An antibody against this site on a glycosyltransferase from Anabaena sp. FACHB-1237 faced a mixed chemical problem: aromatic rings lay among acidic and basic side chains, and covering such a surface risks stripping water from charges that need partners. All structures and binding effects described here were calculated, and only experiments could confirm them.

Target sequence: MQFRVFADDSWWNYSPNQIINKYHLPSRYLLVSNTLAPTKNHFVVLEALKILKERNQSMLVVFTGDIHDYRNPGYYNKFLSCIHEFGLHDYVRILGMIPKGDQFQLLRGSVGLLQPSFFEGWHTGVEEARMLGKTIILSDIQVHQEQDPPNSLFFDPHIAETLAEQILTVFEADLGEHNLEKETIARQSYLHLQLGYARRFLQLADL

Starting antibody Fv: VH: EVKLLESGGGLVKPGGSLKLSCTASGIKIRFGGTSWVRQIPEKRLEWVASINIDDNAYYPDSVAGRFTISRDNVRNILYLQMSSLRSEDTALYYCARDDAYDYWGQGTLVTVSS VL: DIVMTQAAFSNPVTLGTSASISCRSTKSVLDSDGETELYWYLQKPGQSPQLLIYQASNRYSGVPNRFSSSGSGTDFTLRISRVEAEDVGVYYCAQNLEIRSTFGGGTKLEIK

In silico complex, binder last:
Amino acid sequence: MQFRVFADDSWWNYSPNQIINKYHLPSRYLLVSNTLAPTKNHFVVLEALKILKERNQSMLVVFTGDIHDYRNPGYYNKFLSCIHEFGLHDYVRILGMIPKGDQFQLLRGSVGLLQPSFFEGWHTGVEEARMLGKTIILSDIQVHQEQDPPNSLFFDPHIAETLAEQILTVFEADLGEHNLEKETIARQSYLHLQLGYARRFLQLADL
Amino acid sequence: EVKLLESGGGLVKPGGSLKLSCTASGIKIRFGGTSWVRQIPEKRLEWVASINIDDNAYYPDSVAGRFTISRDNVRNILYLQMSSLRSEDTALYYCARDDAYDYWGQGTLVTVSS
Amino acid sequence: DIVMTQAAFSNPVTLGTSASISCRSTKSVLDSDGETELYWYLQKPGQSPQLLIYQASNRYSGVPNRFSSSGSGTDFTLRISRVEAEDVGVYYCAQNLEIRSTFGGGTKLEIK
């Protein structure tokens, strides 16, 4: 489990706005944090944004992560071409790999995390968003159903319309403001989950 | 709902040619890679062609120079052009989605016989 | 080319008990990114192959948790706890290191 961020209590005293301003971002955005690779299903996000653009809905999705996939070296260029083809330059920001501390603050300041992947192992970013009480839009795959964080919204990874509806739901419900009280409640709930794990291990050892 | 449907198989003499098609629905092949895999019934599976998002094609030595993979991204159809066919090319030919082969068609039978 | 080796048959099993299927490769299937590119498929009678396990240990969506996979490097094992009648078929391992996939010869699971 990812406790390193919480081991340094100073992180939660910072406002995410410093990092949002560092990257010249507006106050409201969804975050996608994955290597740009076909298994991560970035194109469904572009298709969903095209649908929302056609409905005159403004929103921003910020992409972080490695832009190079050695199996598909042209993936990034095709991603950029699709953004141009759909006219999505105002809907997408691509930051590439950024420092982990910046990534964490962008998550804190976001409207939510969007995880559209076809294939994942246990995703640490989903657990980080759970610890922060963030809304999470998840593709409906088995590992995400097993993680089942609170405040999760699921979509069919093959149907861009289902993603578009969840994106719109999140932006209409969230004003984009960082909420320290919500983070504190989520942190306490997460600590409770960990104590349950420790108690379960003690019970199994007694057997 | 994802479906892959192969067609174009049949009986052909050695040295002949066939073009196989795989019609995809529920996924868009333009956003990833797709492969052809063949199987002698109830025997070994063998990869025979892949095409990636950049339209770069890859083949094993057993078919290189004889088979050509291509696709129509607008119609969402994958193709396999086979030429200089040999008896050892007799198999059930599947299309499947890269990289994990998480979706397969039902296959189309190619029989190469004198 | 990387050769994948499986025994053609498993030992017949009683329903409700466990089964193990082995797979060996001639070369490590660990890629430069640290992912183990080892895959397991089930082909039921008269059907196309279906994915069970991707990248050595991850269950594909819809695969029951009685299926698990372990191993590293060149030796891999698929385990099925509490075997059910619908698990009958041929199990294939495959490697997908650097696009050039190769498949094992398949192991047929038989019920007593």

Numbering runs sequentially along each chain. Antibody residues are marked heavy or light, and all others belong to the target.

The first candidate, with phenylalanine in place of heavy Tyr103 and aspartate in place of light Ser61, was predicted to leave stability about unchanged. In CDR-H3, the ring still rested on target His158 but lost its hydrogen bond. In CDR-L2, aspartate kept the hydrogen bond to the Gln142 backbone and added packing against Ile141. Either both mutations mattered little or they offset each other, and neither was kept.

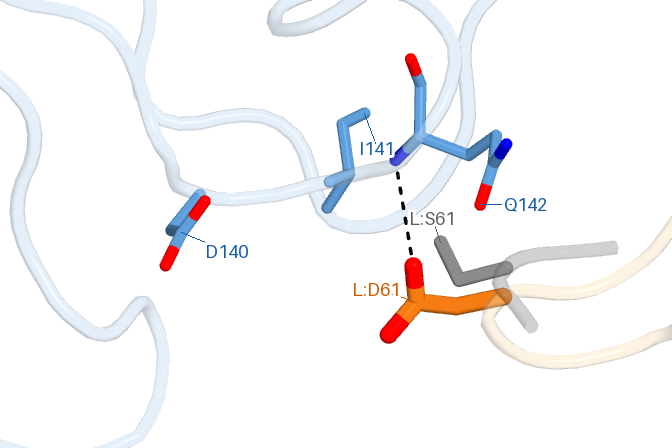
Aspartate in place of light Ser61 near target Asp140, Ile141 and Gln142, with the old side chain gray, the new one orange and the target blue. Only one of the repeated predictions is pictured each time, with dashes for its possible hydrogen bonds; the text counts only contacts that most of the models share.

Isoleucine in place of heavy Asp54, with phenylalanine in place of light Asp33, was expected to hurt badly. The CDR-H2 aspartate had touched Gly74 and hydrogen-bonded to its backbone, while the CDR-L1 aspartate had no consistent partner. Both mutations traded a charge for a hydrophobic group, but the complex could not be modelled reliably, and neither could be blamed alone.

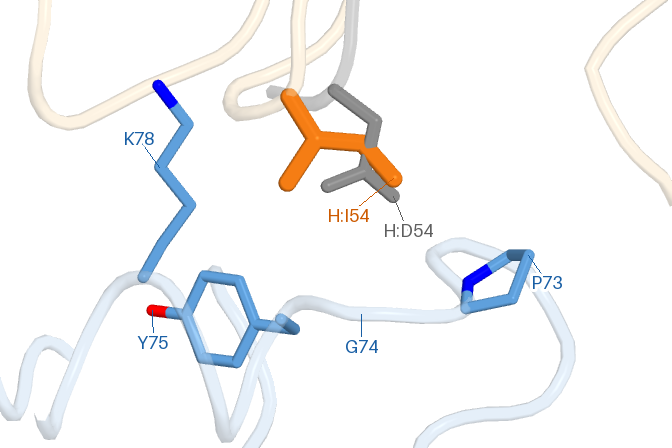
Isoleucine in place of heavy Asp54, with target Gly74, Tyr75 and Lys78.

Glutamine in place of heavy Arg97 was predicted to destabilize the complex severely. This CDR-H3 arginine had lain against Phe118, and without it the antibody had no dependable placement. Arginine's flat, charged end suits an aromatic face, so the shorter, neutral glutamine may have lost that fit or altered the loop's shape.

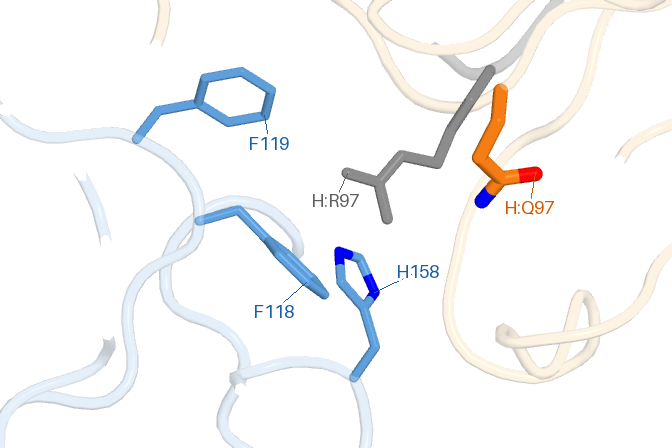
Glutamine in place of heavy Arg97, with target Phe118, Phe119 and His158.

With alanine in place of heavy Phe31, the prediction was a large destabilization. The CDR-H1 ring had nestled against Phe43, Glu47 and Cys82 on the target's helices. The new binding geometry was uncertain, but a methyl group probably could not fill the space the ring had occupied.

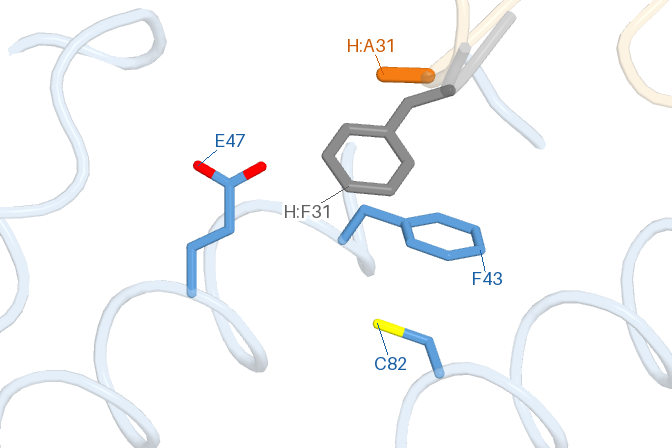
Alanine in place of heavy Phe31, with target Phe43, Glu47 and Cys82.

Glutamate in place of heavy Asp99, with glycine in place of light Glu98, was predicted to stabilize the complex. Both original residues had only grazed Arg71. The longer CDR-H3 side chain now reached Pro38, Thr39 and Phe119, while the CDR-L3 glycine made no lasting contact. Added reach was a plausible explanation, though glycine might also have eased its loop. Both mutations entered the parent sequence, on which subsequent candidates were built.

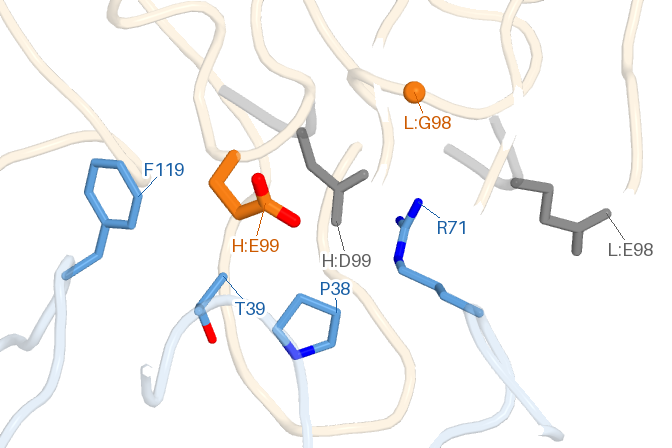
Glutamate in place of heavy Asp99 and glycine in place of light Glu98, with target Pro38, Thr39, Arg71 and Phe119.

A candidate with asparagine in place of heavy Arg30 and phenylalanine in place of heavy Ala100 was expected to hurt binding greatly. The CDR-H1 arginine had formed a salt bridge with Glu85, and the CDR-H3 alanine had sat against Phe119. No trustworthy arrangement emerged, so lost charge pairing and crowding by the new ring both remained possible causes.

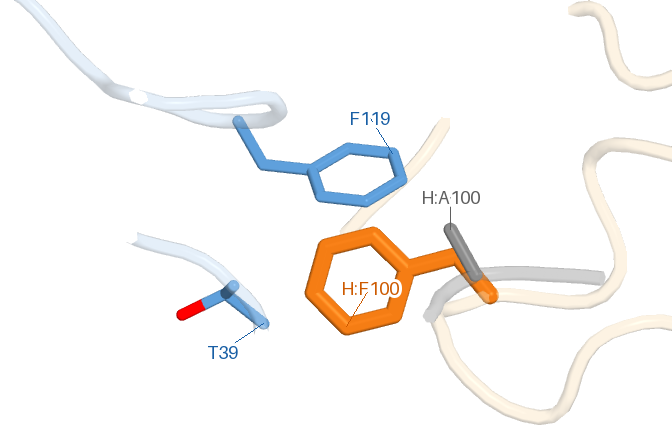
Phenylalanine in place of heavy Ala100, with target Thr39 and Phe119.

Glutamine in place of heavy Asn52 was expected to help. The CDR-H2 asparagine had merely brushed Asn72, whereas glutamine hydrogen-bonded to the backbone of Arg71. An extra methylene apparently brought the amide within reach of this target loop. Although heavy Asp54 lost its hydrogen bond to Gly74, the mutation joined the parent sequence.

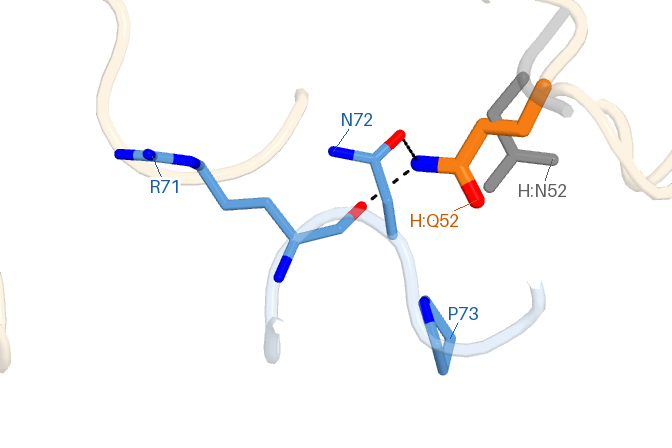
Glutamine in place of heavy Asn52, with target Arg71, Asn72 and Pro73.

Phenylalanine in place of heavy Arg97, with asparagine in place of heavy Asp102, was predicted to destabilize the complex sharply. The original CDR-H3 residues had leaned on Phe118 and Phe119, respectively, and their replacements could not be placed with confidence. The result fit a need for arginine at heavy position 97, although the second mutation could have contributed.

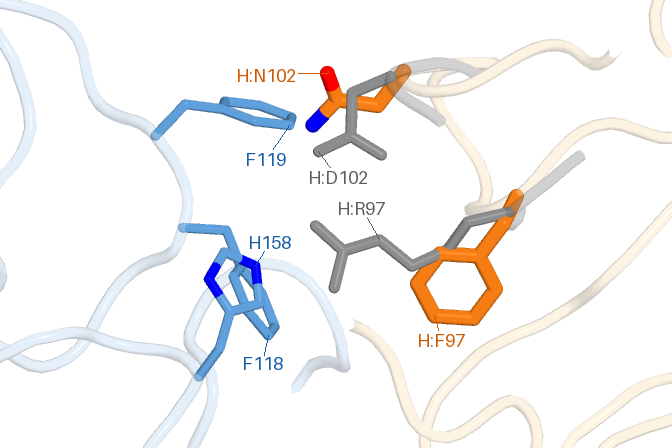
Phenylalanine in place of heavy Arg97 and asparagine in place of heavy Asp102, with target Phe118, Phe119 and His158.

For tryptophan in place of heavy Asp54 and glutamate in place of light Asp33, the predicted destabilization was severe. Heavy Asp54 had rested on Gly74, and light Asp33 had just skimmed Tyr70. A bulky indole may have fitted poorly against the helix at Gly74, but no reliable structure was available to separate the mutations.

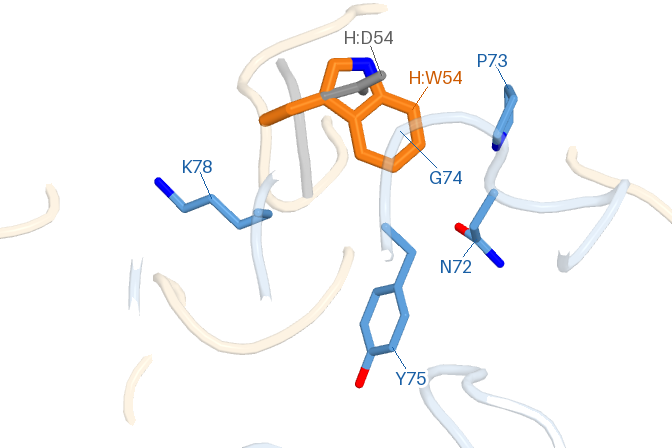
Tryptophan in place of heavy Asp54, with target Pro73, Gly74, Tyr75 and Lys78.

Aspartate in place of heavy Asn56 was expected to make little difference. Neither side chain at this CDR-H2 position engaged the target consistently, which probably explained why the added charge was tolerated. The parent sequence stayed as it was.

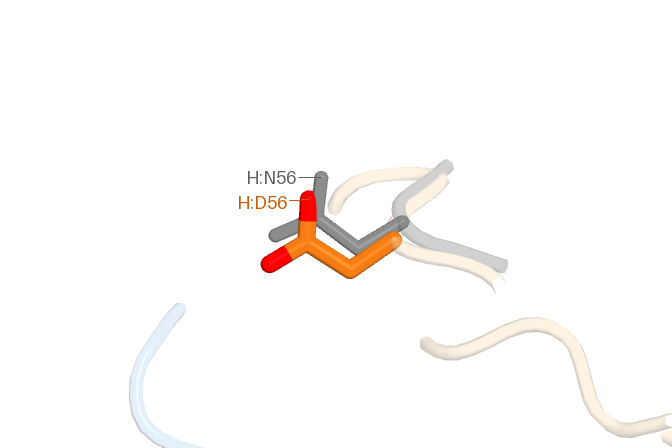
Aspartate in place of heavy Asn56, with no target residue near enough to draw.

Valine in place of heavy Ala100 left predicted stability much the same. Like alanine, it lay against Phe119, while neighbouring heavy Glu99 exchanged its Phe119 contact for a hydrogen bond to Asn72. There seemed to be room for a small branched group but no net benefit, and valine was not retained.

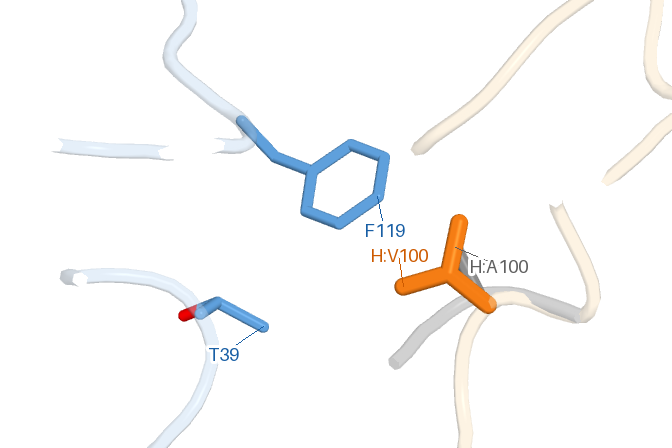
Valine in place of heavy Ala100, with target Thr39 and Phe119.

Phenylalanine in place of heavy Arg30, with serine in place of heavy Asp54, was expected to hurt considerably. The Glu85 salt bridge gave way to ring packing against Lys78, while serine preserved the Gly74 contact. Gains elsewhere, including a salt bridge from light Asp33 to Arg71, did not compensate. Losing the Glu85 pairing was a plausible cause, but so was removing heavy Asp54, whose every replacement accompanied a large predicted loss.

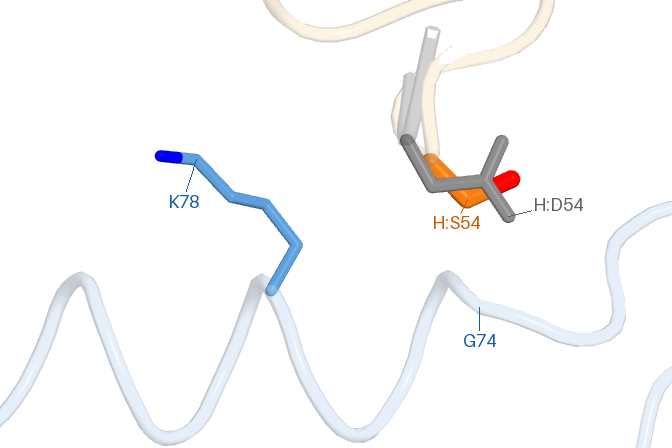
Serine in place of heavy Asp54, with target Gly74 and Lys78.

Arginine in place of light Glu37, with aspartate in place of light Asn96, was predicted to stabilize the complex. The CDR-L1 mutation kept its packing on Arg71 but replaced a salt bridge with a nearby like charge, normally a cost. However, the CDR-L3 aspartate made a salt bridge and a backbone hydrogen bond to Arg71, which asparagine had scarcely touched in the parent sequence. Heavy Glu99 also paired with Arg71 and hydrogen-bonded to Asn72, though it left Phe119 and approached the like-charged Asp69. The rearranged network seemingly outweighed the repulsions, and both mutations were carried forward.

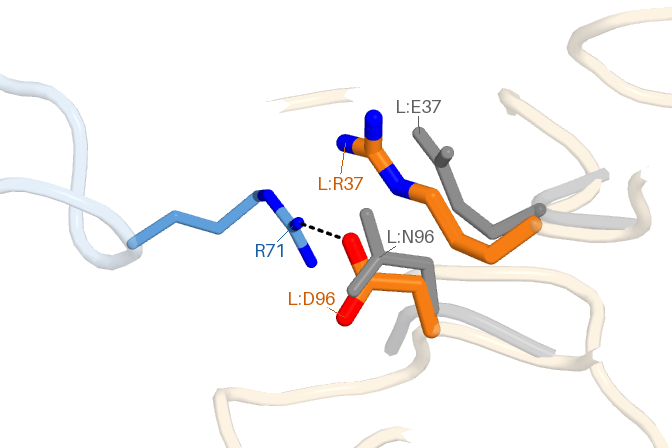
Arginine in place of light Glu37 and aspartate in place of light Asn96, with target Arg71.

Arginine in place of light Tyr54 and histidine in place of light Asp96 were together expected to hurt badly. The framework tyrosine had covered Phe119 and Glu120 and hydrogen-bonded to the latter's backbone, but arginine kept only the Phe119 contact. Histidine retained the backbone hydrogen bond to Arg71 without the salt bridge, and heavy Glu99 lost its own bridge to Arg71. Damage in both regions probably contributed.

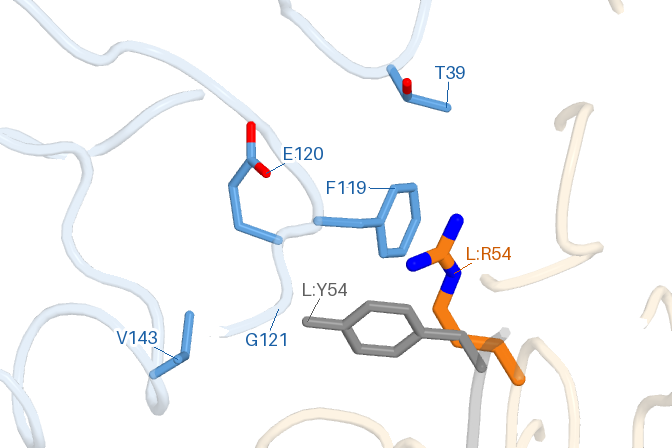
Arginine in place of light Tyr54, with target Phe119, Glu120 and Val143.

Arginine in place of heavy Lys28 was predicted neither to help nor to hurt appreciably. This CDR-H1 position kept its salt bridge to Glu47 while losing its packing there, suggesting that charge mattered more than shape. The parent sequence retained lysine.

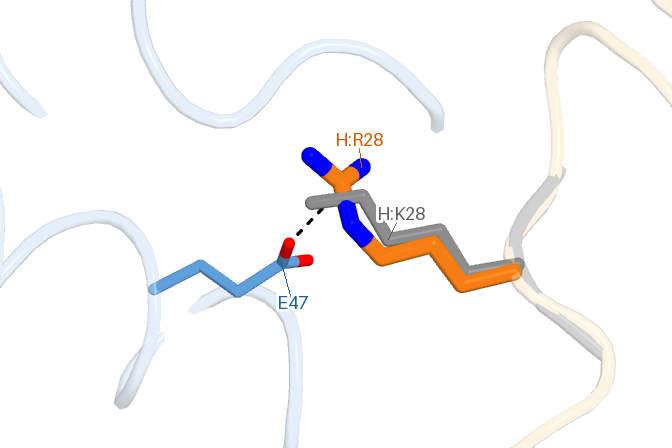
Arginine in place of heavy Lys28, with target Glu47.

Glutamine in place of light Tyr54 was predicted to destabilize the complex. It still touched Phe119 but lost the packing and backbone hydrogen bond at Glu120, while heavy Gln52 lost a hydrogen bond to Asn72. Like arginine, glutamine apparently could not match a rigid ring that both packed and positioned a hydroxyl, so tyrosine stayed.

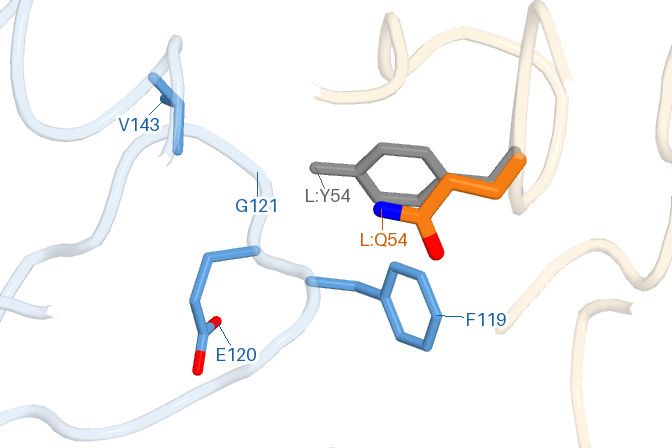
Glutamine in place of light Tyr54, with target Phe119, Glu120 and Val143.

The best design overall carried heavy Gln52 and Glu99 with light Arg37, Asp96 and Gly98, and was predicted to form a far more stable complex than the starting antibody.

Final antibody Fv: VH: EVKLLESGGGLVKPGGSLKLSCTASGIKIRFGGTSWVRQIPEKRLEWVASIQIDDNAYYPDSVAGRFTISRDNVRNILYLQMSSLRSEDTALYYCARDEAYDYWGQGTLVTVSS VL: DIVMTQAAFSNPVTLGTSASISCRSTKSVLDSDGETRLYWYLQKPGQSPQLLIYQASNRYSGVPNRFSSSGSGTDFTLRISRVEAEDVGVYYCAQDLGIRSTFGGGTKLEIK

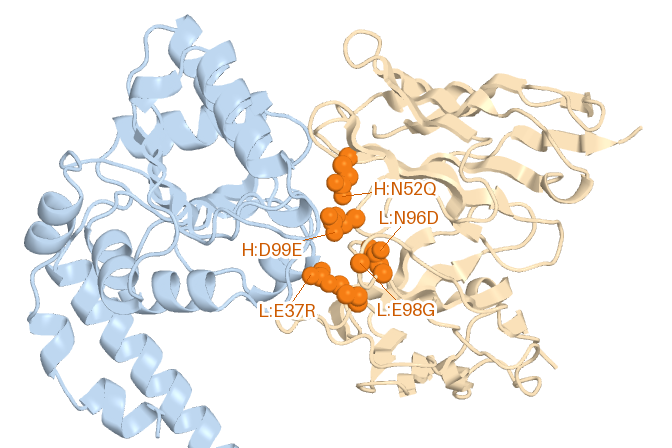
The final complex, with the target pale blue, the antibody pale orange and side chains differing from the start as orange spheres.

Against the target's helices, the predictions favored a large hydrophobic side chain at heavy Phe31, accompanied by heavy Ile53 and by positive charges at heavy positions 28 and 30 facing Glu47 and Glu85. Around Phe118, Phe119 and Glu120, they favored heavy Arg97, a small residue at heavy position 100 and the ring and hydroxyl of light Tyr54. The gains gathered around Arg71 and Asn72, with longer polar side chains at heavy Gln52 and Glu99 and an acid at light Asp96, although only glutamine was tested alone. The predictions argued against shrinking heavy Phe31 or replacing heavy Arg97 or light Tyr54. On the weaker evidence of paired mutations, they also discouraged removing the charges of heavy Arg30, heavy Asp54 or light Asp96, or putting a large ring at heavy position 100.